An aspartate, flanked by arginines along a helix, marks the binding site on our target, the ribonuclease P protein component from Chloroflexota. Nearby lie a glutamine-bearing loop and a patch of hydrophobic strand residues. The binder is a nanobody.

Target sequence: MHRDLRLRKNSDFQRVRQAGKSVANQLLVLVHAANAEGQSRFGFAVGKKLGGAVERNKIKRRLREQVRLHLRANRLRGGVDVIIIARPGARGTDHNALTRALDDLIRRAGLWQGEKG

Starting nanobody: DVQLVESGGGLVQAGGSLRLSCAASGFTFSKNSMYWGRQAPGKGREWVSGIFIYRGATAYASSVKGRFTISRDNAKNTLYLQMNNLKPEDTALYYCVKDKEVINLDNPDDDNNFYWGQGTQVTVSS

Modelled complex:
Amino acid sequence: MHRDLRLRKNSDFQRVRQAGKSVANQLLVLVHAANAEGQSRFGFAVGKKLGGAVERNKIKRRLREQVRLHLRANRLRGGVDVIIIARPGARGTDHNALTRALDDLIRRAGLWQGEKG
Amino acid sequence: DVQLVESGGGLVQAGGSLRLSCAASGFTFSKNSMYWGRQAPGKGREWVSGIFIYRGATAYASSVKGRFTISRDNAKNTLYLQMNNLKPEDTALYYCVKDKEVINLDNPDDDNNFYWGQGTQVTVSS
């Protein structure tokens, strides 16, 4: 019944990349496509130019935590597969800037369940 | 036709200030994140600052944070960069930038993912 909220399969990543819609800002790109799963699923990627493995994993961890907080607060709608891609601009940014960048893209993609809060 | 026209560059002494402007047309300005980038002589392009759609949120490169302020006027379709306490290392060609509608997801920072203005030169002397 309950599903892993992580988007993990390569075929699912490829489907979202090929058929999905994207929104972007300086720090992030967000790609989204409808799914048939009922629950939304989230994958994370980092652009090749951002840095070495340690830096890339640190950014992924920060993004995962922000999505996890939104999910616990029931702020995100279901039925969507999402890939969040960090751009080089995210390197060395403070926590608040990354959070605001993610929240900007969530709104532009129509992924909030309601008004902000 | 997307057009991004920068102005306000010039020669200034270290410690001085400049305000850059970017006149934008050919798209719905208020529905787009906008960025400033720069390219110093002999170096690659780097991101300076971005301003997002949601609640006017902003981001800055660490080298300019606290000295530069990005802002926008949606009624005038104009992006701004206030640059204070300028340093010689800020010398560069400054670009107004916006994302294209379609982004190469395998290389999301490829220059071809963006519209770039012609740039305005900022030269900071010691």

Every structure and outcome here is computed, and none is measured in an experiment. Numbering runs sequentially along each chain rather than following an antibody scheme. Mutations are always in the binder, and each mutant is built on and compared with the best design so far, the reference.

## Mutant 1: Phe52Tyr/Ile53Val

Q: In CDR2, Phe52 rests against target Asn25, Leu27, Ala101 and Asp104, while Ile53 meets target Asp104 and Arg108. Does Phe52Tyr/Ile53Val make the binder less sticky?

A: Yes, it is predicted to be far less sticky. Val53 keeps the same partners, but Tyr52 trades target Leu27 for Arg100, and binder Gly50 loses its hydrogen bond to target Gln26. The added hydroxyl may shift the fit.

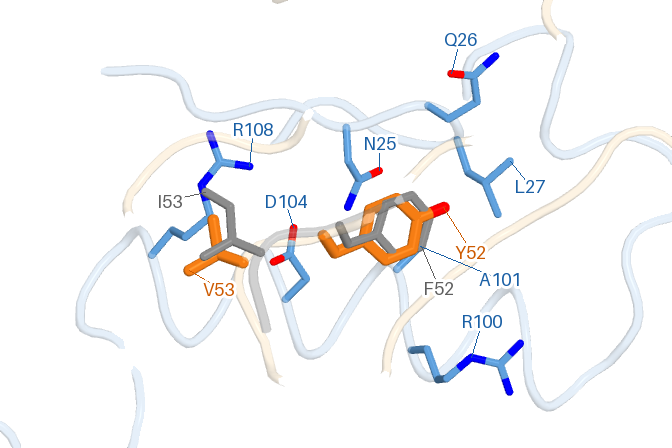
Phe52Tyr/Ile53Val near target Asn25, Asp104 and Arg108, with old side chains gray, new ones orange and target residues blue. Each close-up shows one of several predicted models, with close polar atoms joined by dashes; a bond that most other predictions lack is treated as absent in the text.

## Mutant 2: Ser33Trp/Gly50Thr

Q: Ser33 touches target Asn25 and hydrogen-bonds to target Arg108; Gly50's backbone bonds to target Gln26. Would Ser33Trp/Gly50Thr be preferred over the reference?

A: No, the reference binds far better in the prediction. The mutant finds no reliable pose. Tryptophan may be too large for serine's place, though threonine could contribute.

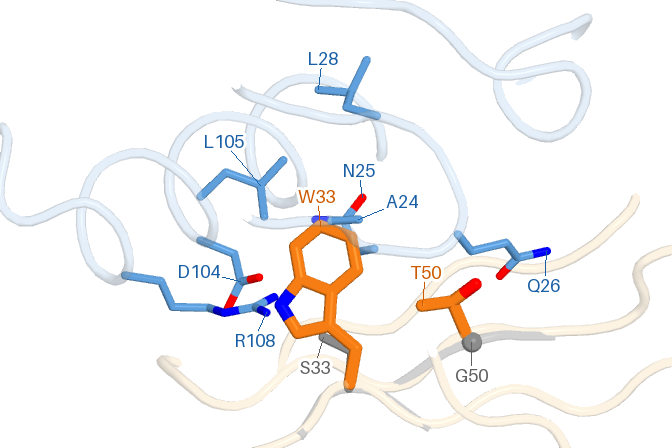
Ser33Trp/Gly50Thr laid onto the reference pose, near target Asn25, Gln26 and Arg108.

## Mutant 3: Gly50Leu/Pro108Arg

Q: Gly50 and CDR3's Pro108 make backbone hydrogen bonds to target Gln26 and Arg87, respectively. Is complex formation favoured or disfavoured by Gly50Leu/Pro108Arg?

A: Disfavoured, as modelled. Leu50 leans on target Gln26 without the hydrogen bond, and the new arginine's backbone bonds to target Lys49 instead. Binder Asp109 also leaves target Pro88, suggesting that losing proline rearranges the loop.

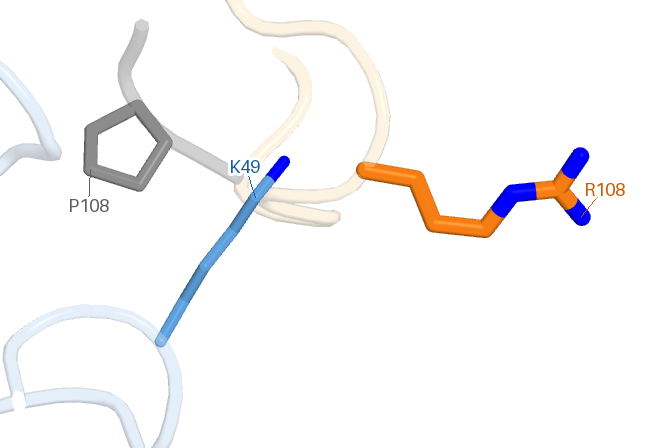
Pro108Arg beside target Lys49, with the old binder laid onto the new pose.

## Mutant 4: Ile103Met/Leu105Asp

Q: In CDR3, Ile103 grazes target Ala24, while Leu105 nestles against target Arg17, Val31 and Ile85. Does Ile103Met/Leu105Asp strengthen binding?

A: No, predicted binding gets much weaker, and no convincing complex forms. The likely cost is placing a charged aspartate on a hydrophobic patch.

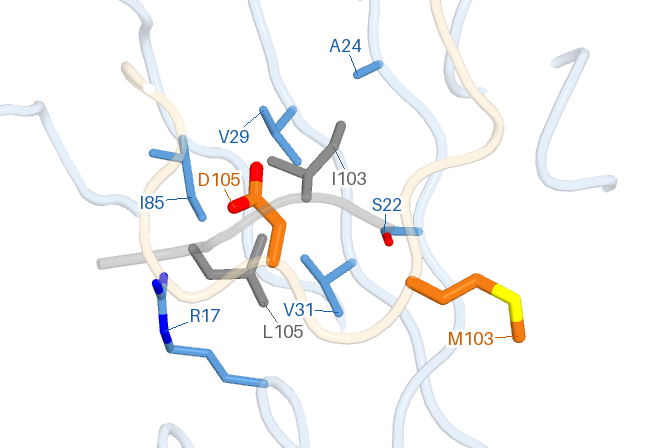
Ile103Met/Leu105Asp near target Arg17, Ala24, Val31 and Ile85.

## Mutant 5: Phe52Leu/Arg55Trp

Q: Phe52 bridges target Asn25 and the Asp104 helix; its CDR2 neighbour Arg55 has no lasting contact. With Phe52Leu/Arg55Trp, does the binder become less sticky?

A: Yes, much less sticky by computation, with its placement uncertain. Leucine may fail to fill the flat ring's space, although the tryptophan's effect cannot be separated.

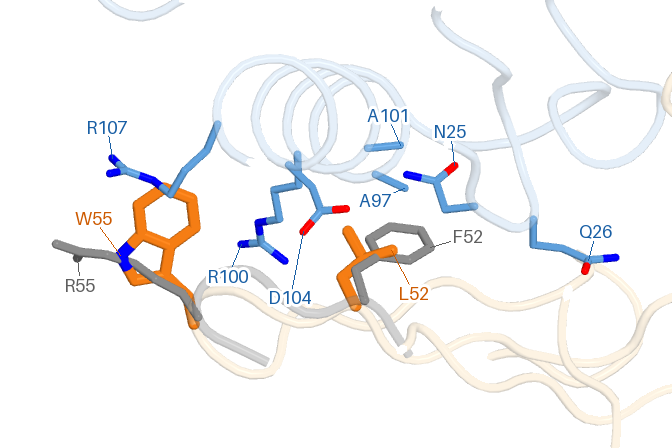
Phe52Leu/Arg55Trp near target Asn25, Arg100 and Asp104.

## Mutant 6: Tyr35Ala/Gly50Gln

Q: CDR1's Tyr35 lies against target Asn25 and Gln26, beside Gly50's backbone bond to that glutamine. Would Tyr35Ala/Gly50Gln be preferred for engaging the target?

A: Yes, it is predicted to bind far better and becomes the reference. Ala35 still touches target Gln26, while Gln50 presses against that residue and hydrogen-bonds to its backbone. Framework Trp47 gains contacts with target Leu27 and Thr93. Removing tyrosine plausibly makes room for glutamine, so the mutations may work as a pair.

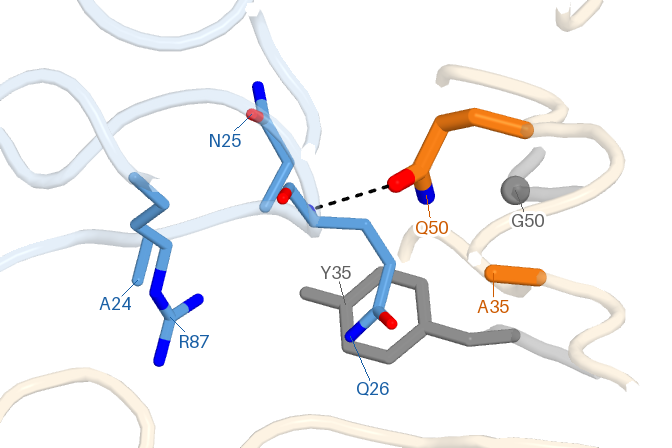
Tyr35Ala/Gly50Gln around target Asn25 and Gln26.

## Mutant 7: Pro108Asp/Phe114Asp

Q: Pro108 bonds through its backbone to target Arg87, and CDR3's Phe114 contacts target Gln26 and Arg87. Does Pro108Asp/Phe114Asp favour or disfavour the complex?

A: The modelled complex is strongly disfavoured, with no dependable pose. Acids near an arginine look attractive, but apparently cannot make up for the lost rigidity or nonpolar packing.

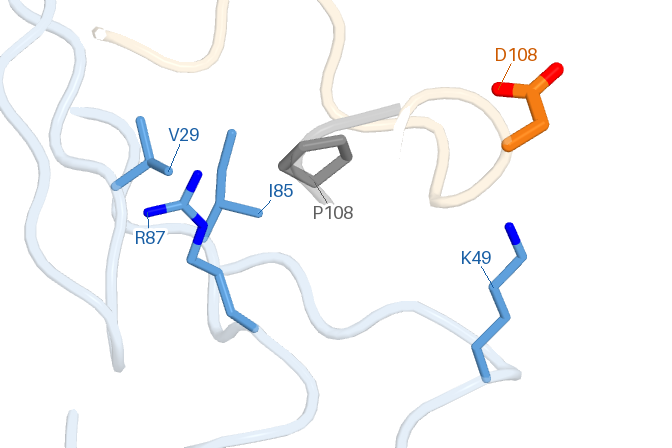
Pro108Asp laid onto the reference pose, near target Lys49 and Arg87.

## Mutant 8: Ile53Leu/Phe114Ile

Q: Ile53 touches target Arg108 and makes a backbone hydrogen bond to target Asp104; Phe114 sits against target Gln26 and Arg87. Does Ile53Leu/Phe114Ile strengthen binding?

A: Yes, predicted binding strengthens, and both mutations carry forward. Leu53 keeps the same contacts, Ile114 only brushes its partners, and binder Ser33 loses a hydrogen bond to target Asp104. The contacts do not explain the gain.

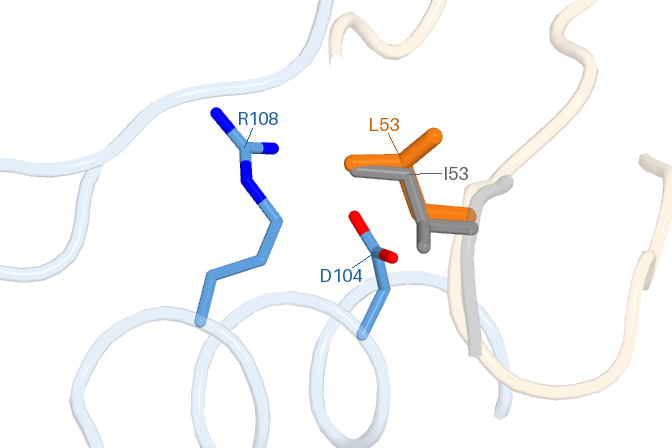
Ile53Leu beside target Asp104 and Arg108.

## Mutant 9: Tyr54Lys/Pro108Trp

Q: CDR2's Tyr54 spreads across target Asp103, Asp104, Arg107 and Trp112, while Pro108 holds target Arg87. Does Tyr54Lys/Pro108Trp leave the binder less sticky?

A: Yes, it is expected to be far less sticky, and no clear pose emerges. Lysine may be repelled by target Arg107, and tryptophan may distort CDR3.

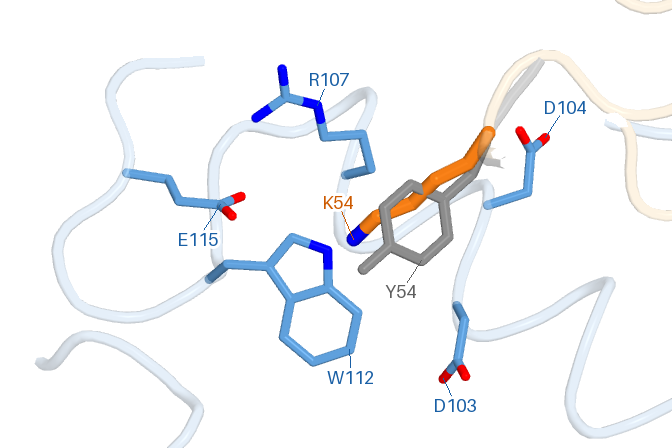
Tyr54Lys laid onto the reference pose, near target Asp103, Arg107 and Trp112.

## Mutant 10: Tyr54Ser/Leu105Val

Q: Tyr54 also makes a backbone hydrogen bond to target Asp104, and Leu105 covers target Arg17, Val31 and Ile85. Would Tyr54Ser/Leu105Val be preferred over the reference?

A: No, the reference is predicted to bind better. Ser54 retains only target Arg107, and Val105 no longer reaches target Ile85. Either loss of packing could be responsible.

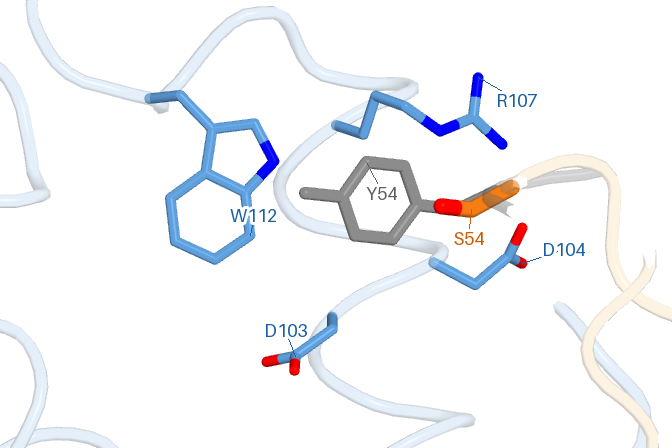
Tyr54Ser near target Asp103, Asp104, Arg107 and Trp112.

## Mutant 11: Leu105Val/Asp109Ile

Q: Leu105 sits on the hydrophobic patch, and Asp109 touches target Pro88. Is complex formation favoured or disfavoured by Leu105Val/Asp109Ile?

A: Neither; computed binding is about the same, and the reference stays. Val105 again loses target Ile85, while Ile109 touches target Lys49 and Pro88. Unless isoleucine compensates, valine is tolerated, which points to Tyr54Ser as the previous mutant's main cost.

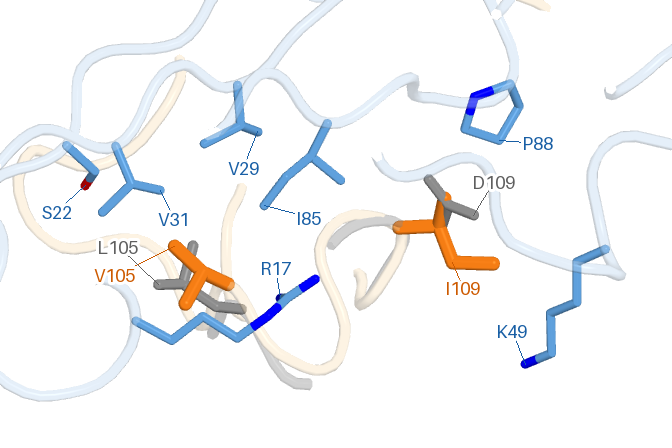
Leu105Val/Asp109Ile near target Val31, Lys49, Ile85 and Pro88.

## Mutant 12: Gln50Gly/Glu101Asp

Q: Gln50 contacts target Asn25 and the backbone of Gln26; CDR3's Glu101 skims target Ser22. Does Gln50Gly/Glu101Asp strengthen binding?

A: No, modelled binding is far weaker, without a settled pose. Glycine was workable beside Tyr35, but beside Ala35 it probably leaves a hollow. Glu101Asp may also play a part.

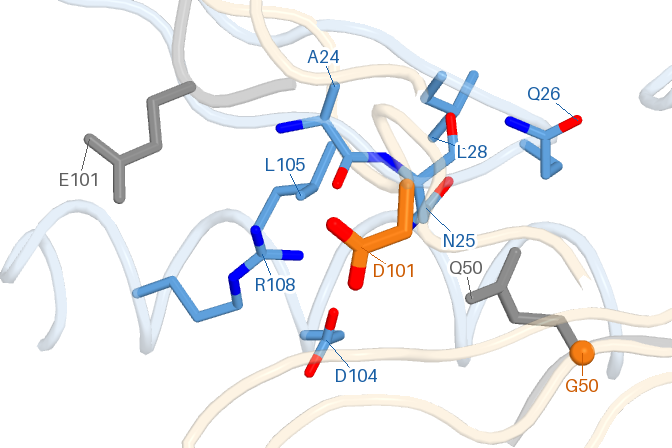
Gln50Gly/Glu101Asp laid onto the reference pose, near target Asn25 and Gln26.

## Mutant 13: Ser33Arg/Asp109Val

Q: CDR1's Ser33 now lightly touches target Asn25, Asp104 and Arg108, and Asp109 meets target Pro88. Does Ser33Arg/Asp109Val make the binder less sticky?

A: Yes, far less in the prediction, which yields no trustworthy pose. Since position 109 accepted isoleucine, the likelier problem is a bulky positive side chain beside target Arg108.

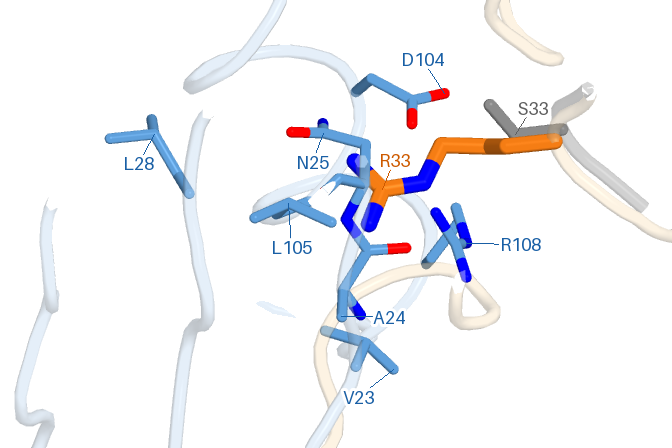
Ser33Arg laid onto the reference pose, near target Asn25, Asp104 and Arg108.

## Mutant 14: Phe52Met/Tyr54Met

Q: Phe52 and Tyr54 line the target helix from Arg100 to Arg107. Would Phe52Met/Tyr54Met be preferred for engaging the target?

A: No, the reference is expected to bind far better. The mutant cannot be placed with confidence, suggesting that flexible methionines substitute poorly for rigid rings.

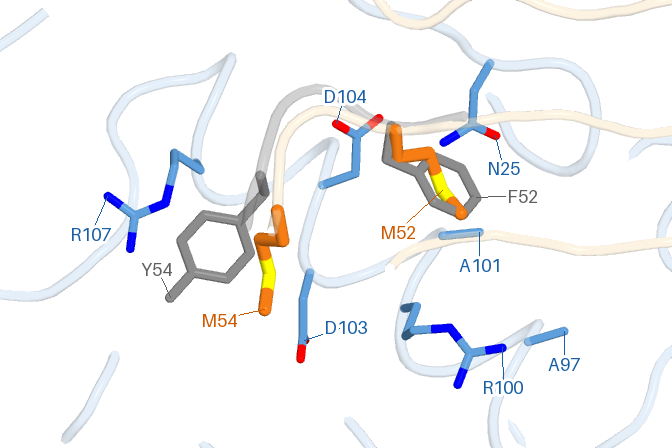
Phe52Met/Tyr54Met near target Arg100, Asp104 and Arg107.

## Mutant 15: Leu53Phe/Asp106Leu

Q: Leu53 meets target Asp104 and Arg108, while CDR3's Asp106 forms a salt bridge with target Arg17. Does Leu53Phe/Asp106Leu favour or disfavour the complex?

A: Neither; predicted binding is about level, so the reference stands. Phe53 adds target Arg107, and binder Ser33 gains hydrogen bonds to target Asp104 and Arg108, but Leu106 loses contact. The salt bridge may be dispensable, or the gains may offset its loss.

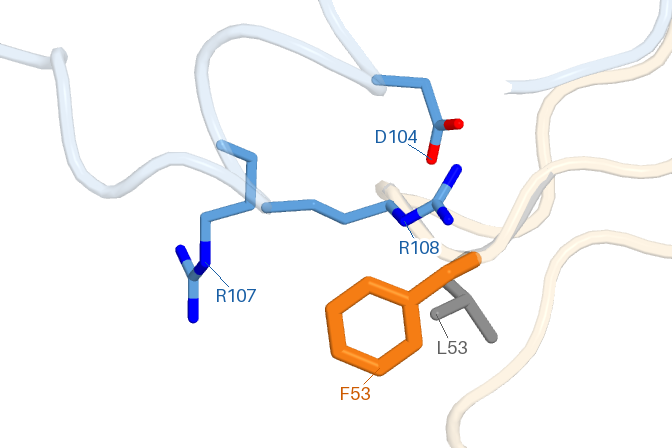
Leu53Phe beside target Asp104, Arg107 and Arg108.

## What this target wants

The best design is mutant 8, carrying Tyr35Ala/Gly50Gln/Ile53Leu/Phe114Ile. It has a confidently modelled interface and is predicted to bind far better than the starting nanobody.

Final sequence: DVQLVESGGGLVQAGGSLRLSCAASGFTFSKNSMAWGRQAPGKGREWVSQIFLYRGATAYASSVKGRFTISRDNAKNTLYLQMNNLKPEDTALYYCVKDKEVINLDNPDDDNNIYWGQGTQVTVSS

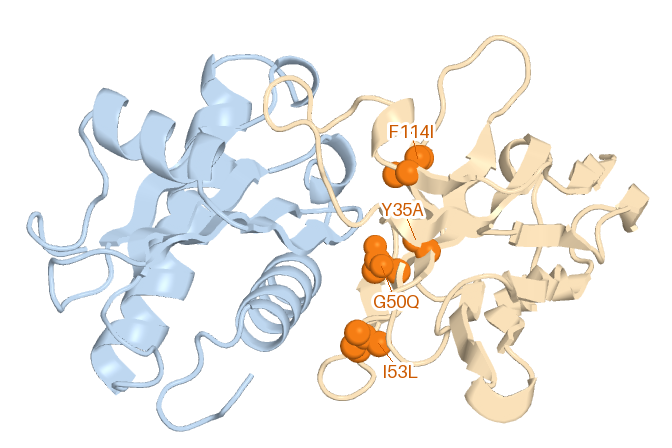
The final complex, with the target pale blue, the binder pale orange and side chains that differ from the start as orange spheres.

At the target's Gln26 loop, the predictions favour binder Gln50 paired with a small Ala35, with Trp47 packing alongside. Along the target's Asp104 helix, they favour the binder's aromatic Phe52 and Tyr54, a hydrophobic residue such as leucine between them, and backbone hydrogen bonds to the aspartate. In CDR3, they favour leucine or perhaps valine at 105 over the hydrophobic patch, and Pro108 beside target Arg87. The binder's Lys65 and Asp99 form salt bridges with target Asp94 and Arg87, but remain untested.

Because the mutations come in pairs, lessons about single positions are inferences. With that caution, the predictions argue against bulk at binder position 33, charge at 105, replacing Phe52, Tyr54 or Pro108, and leaving both 35 and 50 small.